# Fitting an antibody to a Rhodovibrionaceae carrier domain

The chemical problem at this site was its mixed character. The target, a carrier domain-containing protein from Rhodovibrionaceae, presented helices and loops where greasy side chains lay among amides, charges and exposed backbone. A binder had to cover the nonpolar parts without stranding polar groups away from water. All structures and binding effects here came from a model, and none was measured.

Target sequence: MTENTVGTPTPEHREIVEAVCAELEKHNTTGIQLHEDTDVTGELAIDSVAVMDLMFELEERFDIAVPLNQLGSVRTIGQIADLVRSQAKSGGQQTE

Starting antibody Fv: VH: EVKLEESGGGLVQPGGSMKLSCVASGIRFSNRYLSWVRQSPEKGLEWVAEIATKPKNYATHYAASVKGRFTISRDDSKSSVYLQMNNLRPEDTGIYYCTTDVSGPDLKNYWGQGTSLTVSS VL: DIVLTQSPASLAVSLGQRATISCRASESLLGLGLNFLNWFQQRPGQPPKLLIYAASNLESGVPARFSGSGSGTDFSLNIHPMEEDDTAMYFCQQIKKYPLTFGGGTKLEIK

A model of the two together, with the target as the first chain:
Amino acid sequence: MTENTVGTPTPEHREIVEAVCAELEKHNTTGIQLHEDTDVTGELAIDSVAVMDLMFELEERFDIAVPLNQLGSVRTIGQIADLVRSQAKSGGQQTE
Amino acid sequence: EVKLEESGGGLVQPGGSMKLSCVASGIRFSNRYLSWVRQSPEKGLEWVAEIATKPKNYATHYAASVKGRFTISRDDSKSSVYLQMNNLRPEDTGIYYCTTDVSGPDLKNYWGQGTSLTVSS
Amino acid sequence: DIVLTQSPASLAVSLGQRATISCRASESLLGLGLNFLNWFQQRPGQPPKLLIYAASNLESGVPARFSGSGSGTDFSLNIHPMEEDDTAMYFCQQIKKYPLTFGGGTKLEIK
């Protein structure tokens, strides 16, 4: 429940998928169509710098923190979006 | 200043029980995954258990050597994580640390100073 | 379980020289373009302290003379120049999958 009368709602899965796709488009040198089943490293051939940049951008955009060990089983855009959404459900704020 | 402080260790007989506590300050506790890691001369550093945050329904994971005997839990209102240890064995002897995940833009990982557990007759 | 093998078990390095510690994983730690390996330092009487995350990223507040490299199954921690305060145990840790596991450690000291 928000205070301030109007709070920021938890982002919808589709909104997060669109954000992930927009960020990954910067690295889409092969020109494939991006969708939630796209394997980020298998089909886009991006490197660790690009992945860390993506994660930092998503963390800033959605005001969340993502533990690194939670990325170990993630492969697709949709799985990234699911992880981002799961981290945002309780408010997503960090101090520090 | 960030501080993690473990307590509850001591001497216990095999088959006994012990509950460890770790109190955190200086961080937003509710947003961090918490873990217990133990250390002994024989086995070195050994990850024991992890507990996730409320959005993940406090999901837990355990090392095979402790699964079924140990229970990790947390109380976000007290900024505390706990480890209930039952049916203790001599190989559970060691220093037990609580630690946070590496996450968020700061990516800082914090550890407590540890509490000692000895399981011996 | 992913087994991490560190070498050497013990290493003595002269002040100002380069120390190199190796960690080999029993299976690839590469996923999503990242290598899920961390390096920790443990000075005598202290808890472990994170130095390097995701194989090559320096934790905030860690001196630049520490660096990490490698990919897949073979990783290295490099300390150059070696300083007196670097006398410690060093551990690698994989976070690719549960259970999270550590290497056996490398004792580093001044020659």

Numbering runs sequentially along each chain. Each candidate was built on the parent, meaning the best design up to that point.

## Heavy-chain S103R and light-chain L34G

Heavy-chain Ser103 in CDR-H3 grazed target Ala65, Val66 and Pro67, while light-chain Leu34 in CDR-L1 rested against target Ser48, Val51 and Met52. By prediction, this variant should bind far less tightly than the parent. No reliable pose emerged. Glycine probably left the nonpolar patch uncovered, and arginine may have been too bulky.

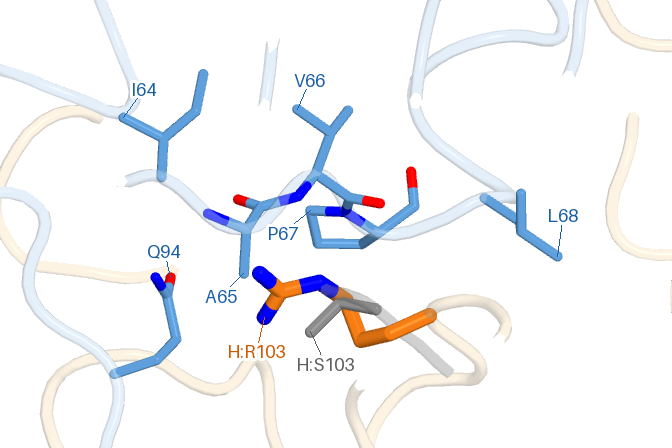
Heavy-chain S103R, with the old side chain gray and the new one orange, beside target Ala65, Val66 and Pro67 in blue. In every panel, a dashed line is a polar contact in that particular model; the description keeps to bonds found in a majority of the models.

## Heavy-chain Y33I, light-chain F36Y and L100W

Heavy-chain Tyr33 lay against target Pro67 and Gln70. Light-chain Phe36 covered target Leu68, Leu71 and Gly72, and light-chain Leu100 just reached target Asn69. After these mutations, the binder showed a large predicted loss in affinity. It could not be placed confidently, leaving the lost ring, added hydroxyl and bulky tryptophan all suspect.

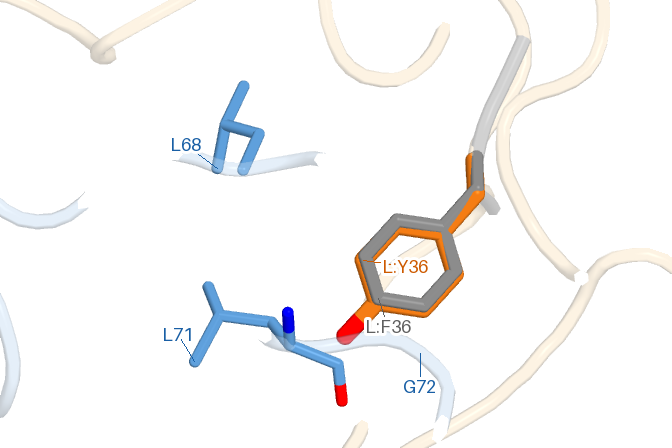
Light-chain F36Y with target Leu68, Leu71 and Gly72.

## Light-chain L32I and F36K

In CDR-L1, Leu32 nestled among target Val40, Leu71, Val74 and Arg75, near the patch under light-chain Phe36. After both mutations, computed affinity was much lower. Isoleucine traded target Val74 and Arg75 for Thr41 and Ile80, and lysine kept only target Leu71. Putting a charge against leucines was a plausible cost.

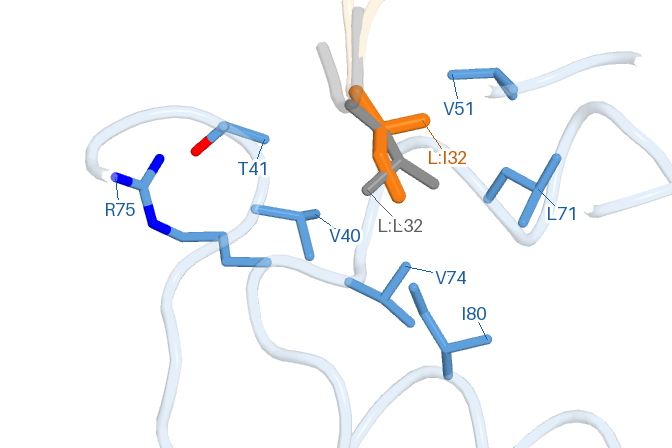
Light-chain L32I among target Val40, Thr41, Leu71, Val74 and Ile80.

## Heavy-chain Y110W and light-chain L32R

The binder was altered at heavy-chain Tyr110, which had no lasting target contact, and at light-chain Leu32 in its greasy niche. Its predicted grip was thereby greatly loosened. There was no dependable pose, but arginine seemed ill suited to nonpolar surroundings bordered by target Arg75.

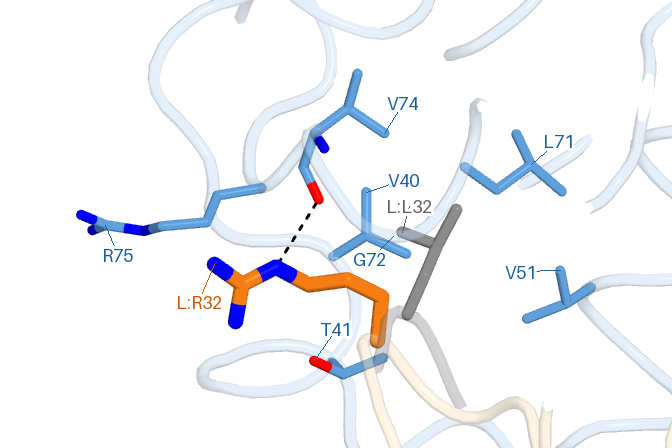
Light-chain L32R with target Val40, Leu71, Val74 and Arg75.

## Heavy-chain S103E, light-chain L34I and Y53T

Heavy-chain Ser103 made only glancing contacts. Light-chain Leu34 and framework Tyr53 shared target Met52, and the tyrosine also met target Leu68. Put simply, these mutations made the modelled binder stick far less tightly. Glutamate leaned on target Pro67, but isoleucine lost target Met52 and threonine made no steady contact. Uncovering that methionine probably hurt.

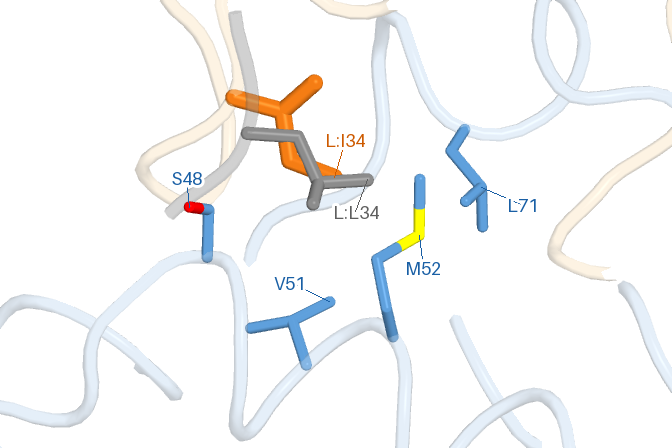
Light-chain L34I with target Ser48, Val51 and Met52.

## Light-chain L34Q and L100Q

Two light-chain leucines became amides: Leu34, on target Val51 and Met52, and CDR-L3 Leu100, at the edge of target Asn69. The variant was expected to bind far less tightly than the parent. No convincing pose was found, though glutamine would likely have paid to shed water against a nonpolar patch.

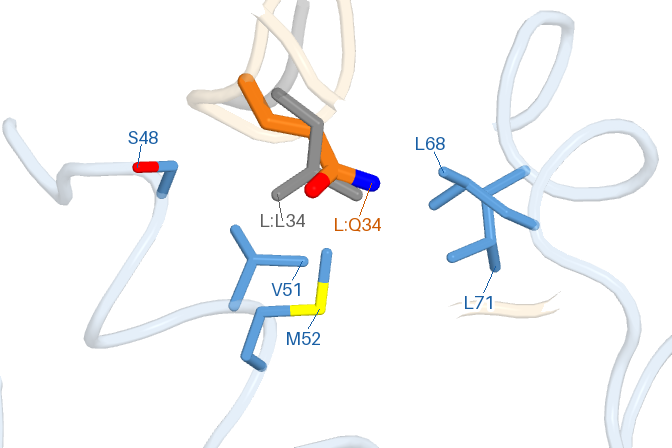
Light-chain L34Q with target Ser48, Val51, Met52 and Leu68.

## Heavy-chain K56P and light-chain L100F

Heavy-chain Lys56 in CDR-H2 brushed target Gln70, Ser86 and Gln87, much as light-chain Leu100 brushed target Asn69. After these mutations, the binder showed a predicted gain in affinity and became the parent.

Phenylalanine settled against target Asn69, and light-chain Lys96 gained a hydrogen bond to the target Gly72 backbone. Proline hardly touched the target. The ring may have filled a gap while proline stiffened its loop, but neither was tested alone.

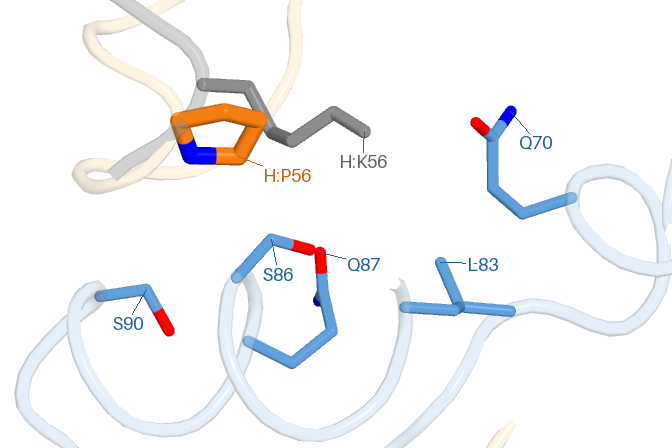
Heavy-chain K56P near target Gln70, Ser86 and Gln87.

## Heavy-chain L107Y and light-chain L34Y

Both leucines, one in CDR-H3 and one in CDR-L1, pressed on target Met52. After their replacement by tyrosine, predicted affinity was lower than the new parent's. Heavy-chain Tyr107 moved to target Leu68, while light-chain Tyr34 kept the old contacts and added target Leu68 and Leu71. The contacts alone did not explain the loss.

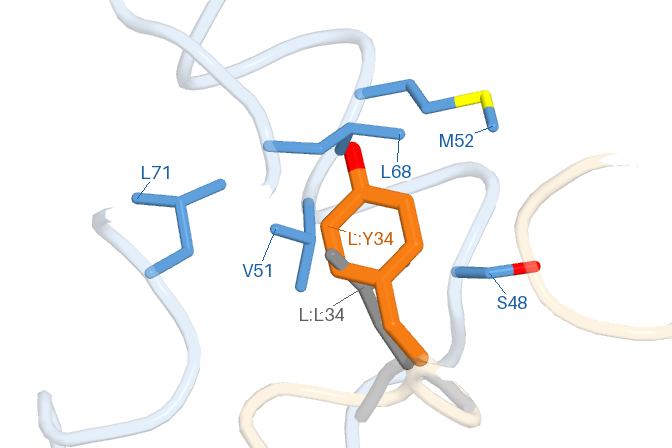
Light-chain L34Y with target Val51, Met52, Leu68 and Leu71.

## Heavy-chain S103I, light-chain G31Q and L34I

The mutations altered lightly engaged heavy-chain Ser103, light-chain Gly31, which had no stable contact, and light-chain Leu34 on target Met52. The computed grip was thereby sharply loosened. Glutamine hydrogen-bonded to the target Val74 backbone, but heavy-chain Ile103 only skimmed the surface. Light-chain Ile34 again missed target Met52, suggesting that its earlier branching cost reach.

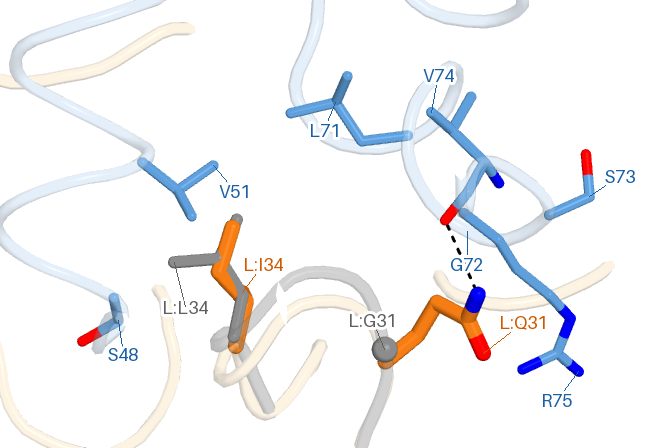
Light-chain L34I and G31Q with target Ser48, Val51, Gly72 and Val74.

## Heavy-chain E50R and light-chain L32R

Heavy-chain Glu50 in CDR-H2 hydrogen-bonded to target Asn69, and light-chain Leu32 still filled its niche. Put simply, the two arginines were predicted to make the binder stick much less tightly. No trustworthy pose resulted. Losing a hydrogen-bond acceptor and burying a charge were both reasonable explanations.

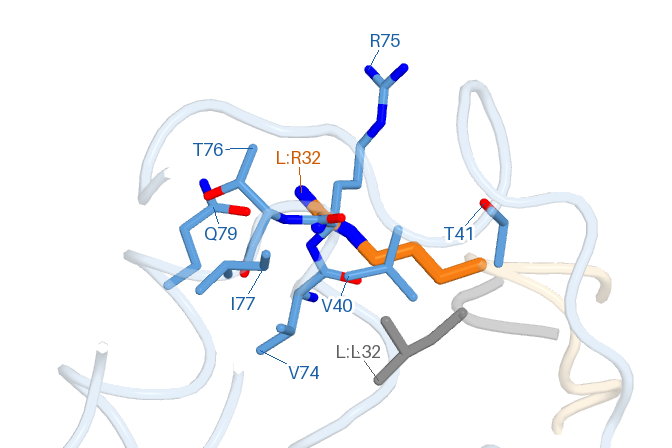
Light-chain L32R, laid onto the parent's pose, near target Val40, Val74 and Arg75.

## Heavy-chain P56V and S103T, light-chain G33A

Heavy-chain Pro56 and Ser103 touched the target lightly, as did light-chain Gly33 near target Asp47 and Ser48. This variant was expected to bind about as well as the parent, which was retained. Valine met target Ser86 and alanine met target Asp47, but heavy-chain Asp106 approached the like-charged target Glu59. Small gains and costs may have cancelled.

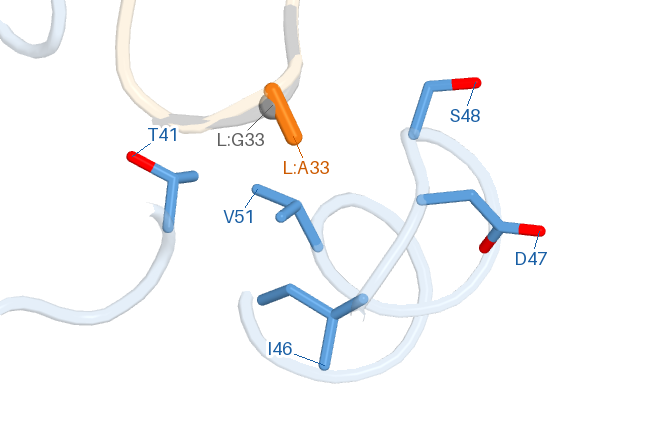
Light-chain G33A with target Thr41, Asp47, Ser48 and Val51.

## Heavy-chain P55G and light-chain K96L

Heavy-chain Pro55 rested on target Lys89, and light-chain Lys96 in CDR-L3 bonded to the target Gly72 backbone. After the mutations, the binder showed rough parity in predicted affinity, so the parent stayed. Glycine made only faint contacts, and leucine lay on target Gly72 without the bond. Neither original interaction appeared essential.

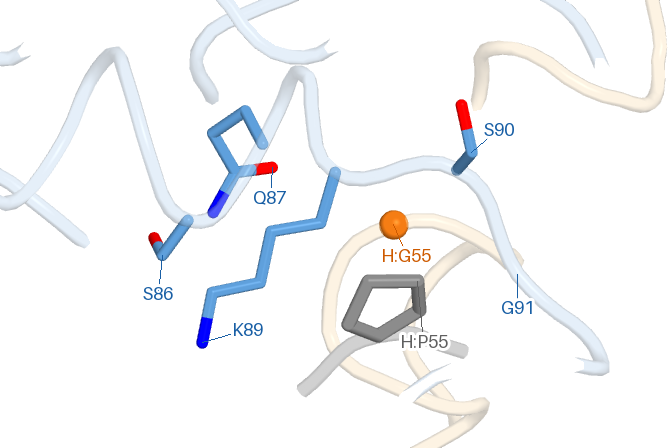
Heavy-chain P55G near target Ser86, Gln87 and Lys89.

## Heavy-chain D101F, light-chain G33V and A54Y

Heavy-chain Asp101 contacted target Pro67, while light-chain Gly33 and CDR-L2 Ala54 grazed target Asp47 and Leu68, respectively. After all three were enlarged, modelled affinity was far lower. Each new side chain found contacts, but the pose shifted and heavy-chain Glu50 lost its bond to target Asn69. The added bulk probably pushed the partners out of register.

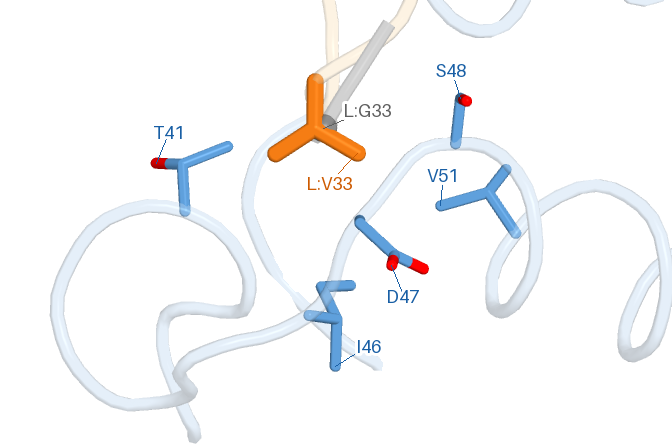
Light-chain G33V with target Asp47, Ser48 and Val51.

## Heavy-chain D101S and P105R, light-chain G31Q

The binder was altered at heavy-chain Asp101, on target Pro67, and at two residues without steady contacts, heavy-chain Pro105 and light-chain Gly31. Its predicted grip was thereby tightened, and this candidate became the parent.

From CDR-H3, Arg105 lay against target Phe56, formed salt bridges with target Glu60 and Asp63, and hydrogen-bonded to the backbone of target Glu59 and Ile64. Heavy-chain Ser103 and Gly104 also bonded to target Glu59, while heavy-chain Ser101 kept target Pro67. Light-chain Gln31 again bonded to the target Val74 backbone. Adding a cation and removing an anion near an acidic patch plausibly helped, though no mutation was isolated.

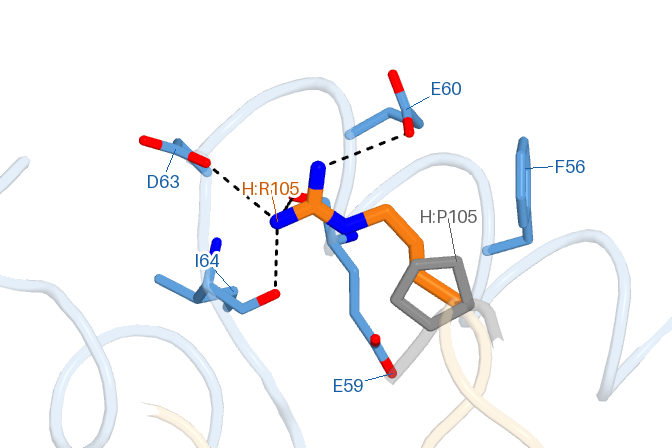
Heavy-chain P105R with target Phe56, Glu59, Glu60, Asp63 and Ile64.

## Heavy-chain N31D and P56I

Heavy-chain Asn31 in CDR-H1 skimmed target Ala65 and Lys89, and heavy-chain Pro56 now sat on target Ser86. By prediction, the variant should bind about as well as the parent, and it was not adopted. Aspartate stayed peripheral and isoleucine kept the serine contact, suggesting a tolerant rim.

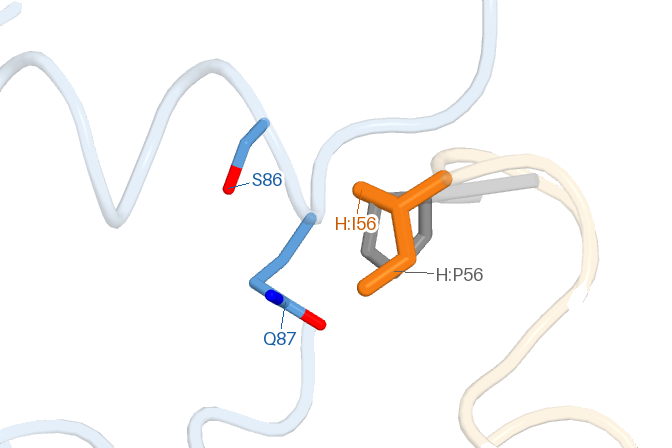
Heavy-chain P56I beside target Ser86 and Gln87.

## Heavy-chain R105E, light-chain L32T and I95S

Heavy-chain Arg105 held the acidic patch, light-chain Leu32 its niche, and light-chain Ile95 touched target Leu68 and Asn69. After these mutations, the binder showed a steep loss in computed affinity. Glutamate had no steady contact, probably through repulsion. Threonine made hydrogen bonds but gave up target Val40 and Val51, and serine lost target Leu68, so reduced nonpolar burial may also have mattered.

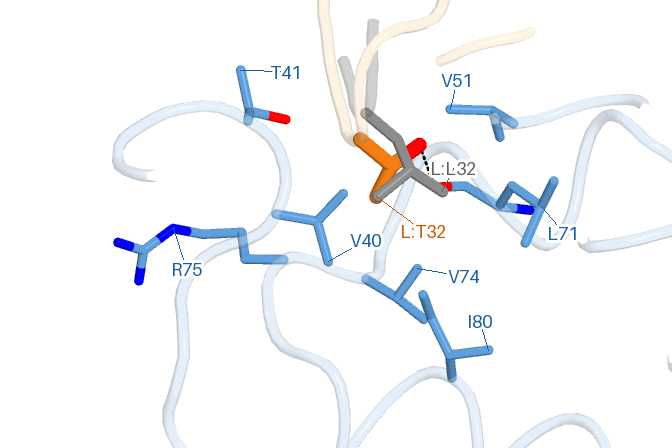
Light-chain L32T with target Val40, Thr41, Leu71 and Val74.

## What this target wanted

The best design carried heavy-chain K56P, D101S and P105R with light-chain G31Q and L100F. It had a confidently modelled interface and was predicted to bind far better than the start.

Final sequence: VH: EVKLEESGGGLVQPGGSMKLSCVASGIRFSNRYLSWVRQSPEKGLEWVAEIATKPPNYATHYAASVKGRFTISRDDSKSSVYLQMNNLRPEDTGIYYCTTSVSGRDLKNYWGQGTSLTVSS VL: DIVLTQSPASLAVSLGQRATISCRASESLLQLGLNFLNWFQQRPGQPPKLLIYAASNLESGVPARFSGSGSGTDFSLNIHPMEEDDTAMYFCQQIKKYPFTFGGGTKLEIK

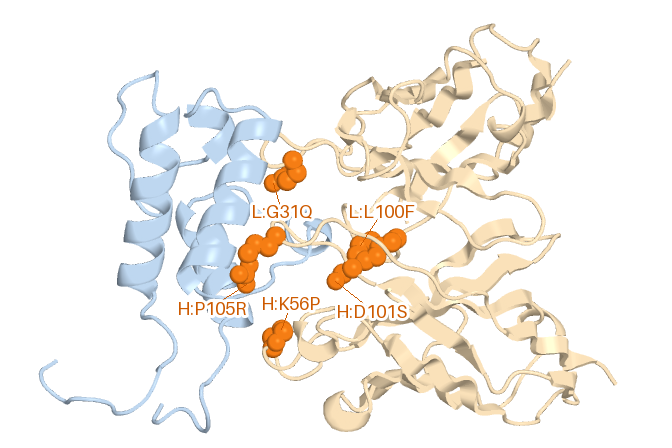
The whole complex, with the target pale blue, the binder pale orange and the mutated side chains as orange spheres.

Because mutations always came in groups, the preferences at single positions remained inferences. The predictions favored a nonpolar core: light-chain Leu32 against target Val40, Leu71 and Val74, light-chain Leu34 and heavy-chain Leu107 on target Met52, and light-chain Phe36 and Ile95 along target Leu68 to Gly72. Around target Asn69 and Gln70, they favored hydrogen bonds from heavy-chain Glu50 and light-chain Tyr98, with aromatic rings at heavy-chain 33 and light-chain 100. At the edges, they favored arginine at heavy-chain 105 facing the target's acids, serine at heavy-chain 101, and glutamine at light-chain 31 reaching exposed backbone.

Heavy-chain 55 and 56 and light-chain 96 tolerated change. The predictions went against every candidate that replaced light-chain Leu32 or Leu34, even with isoleucine, and against an acid at heavy-chain 105 or enough added bulk to shift the pose.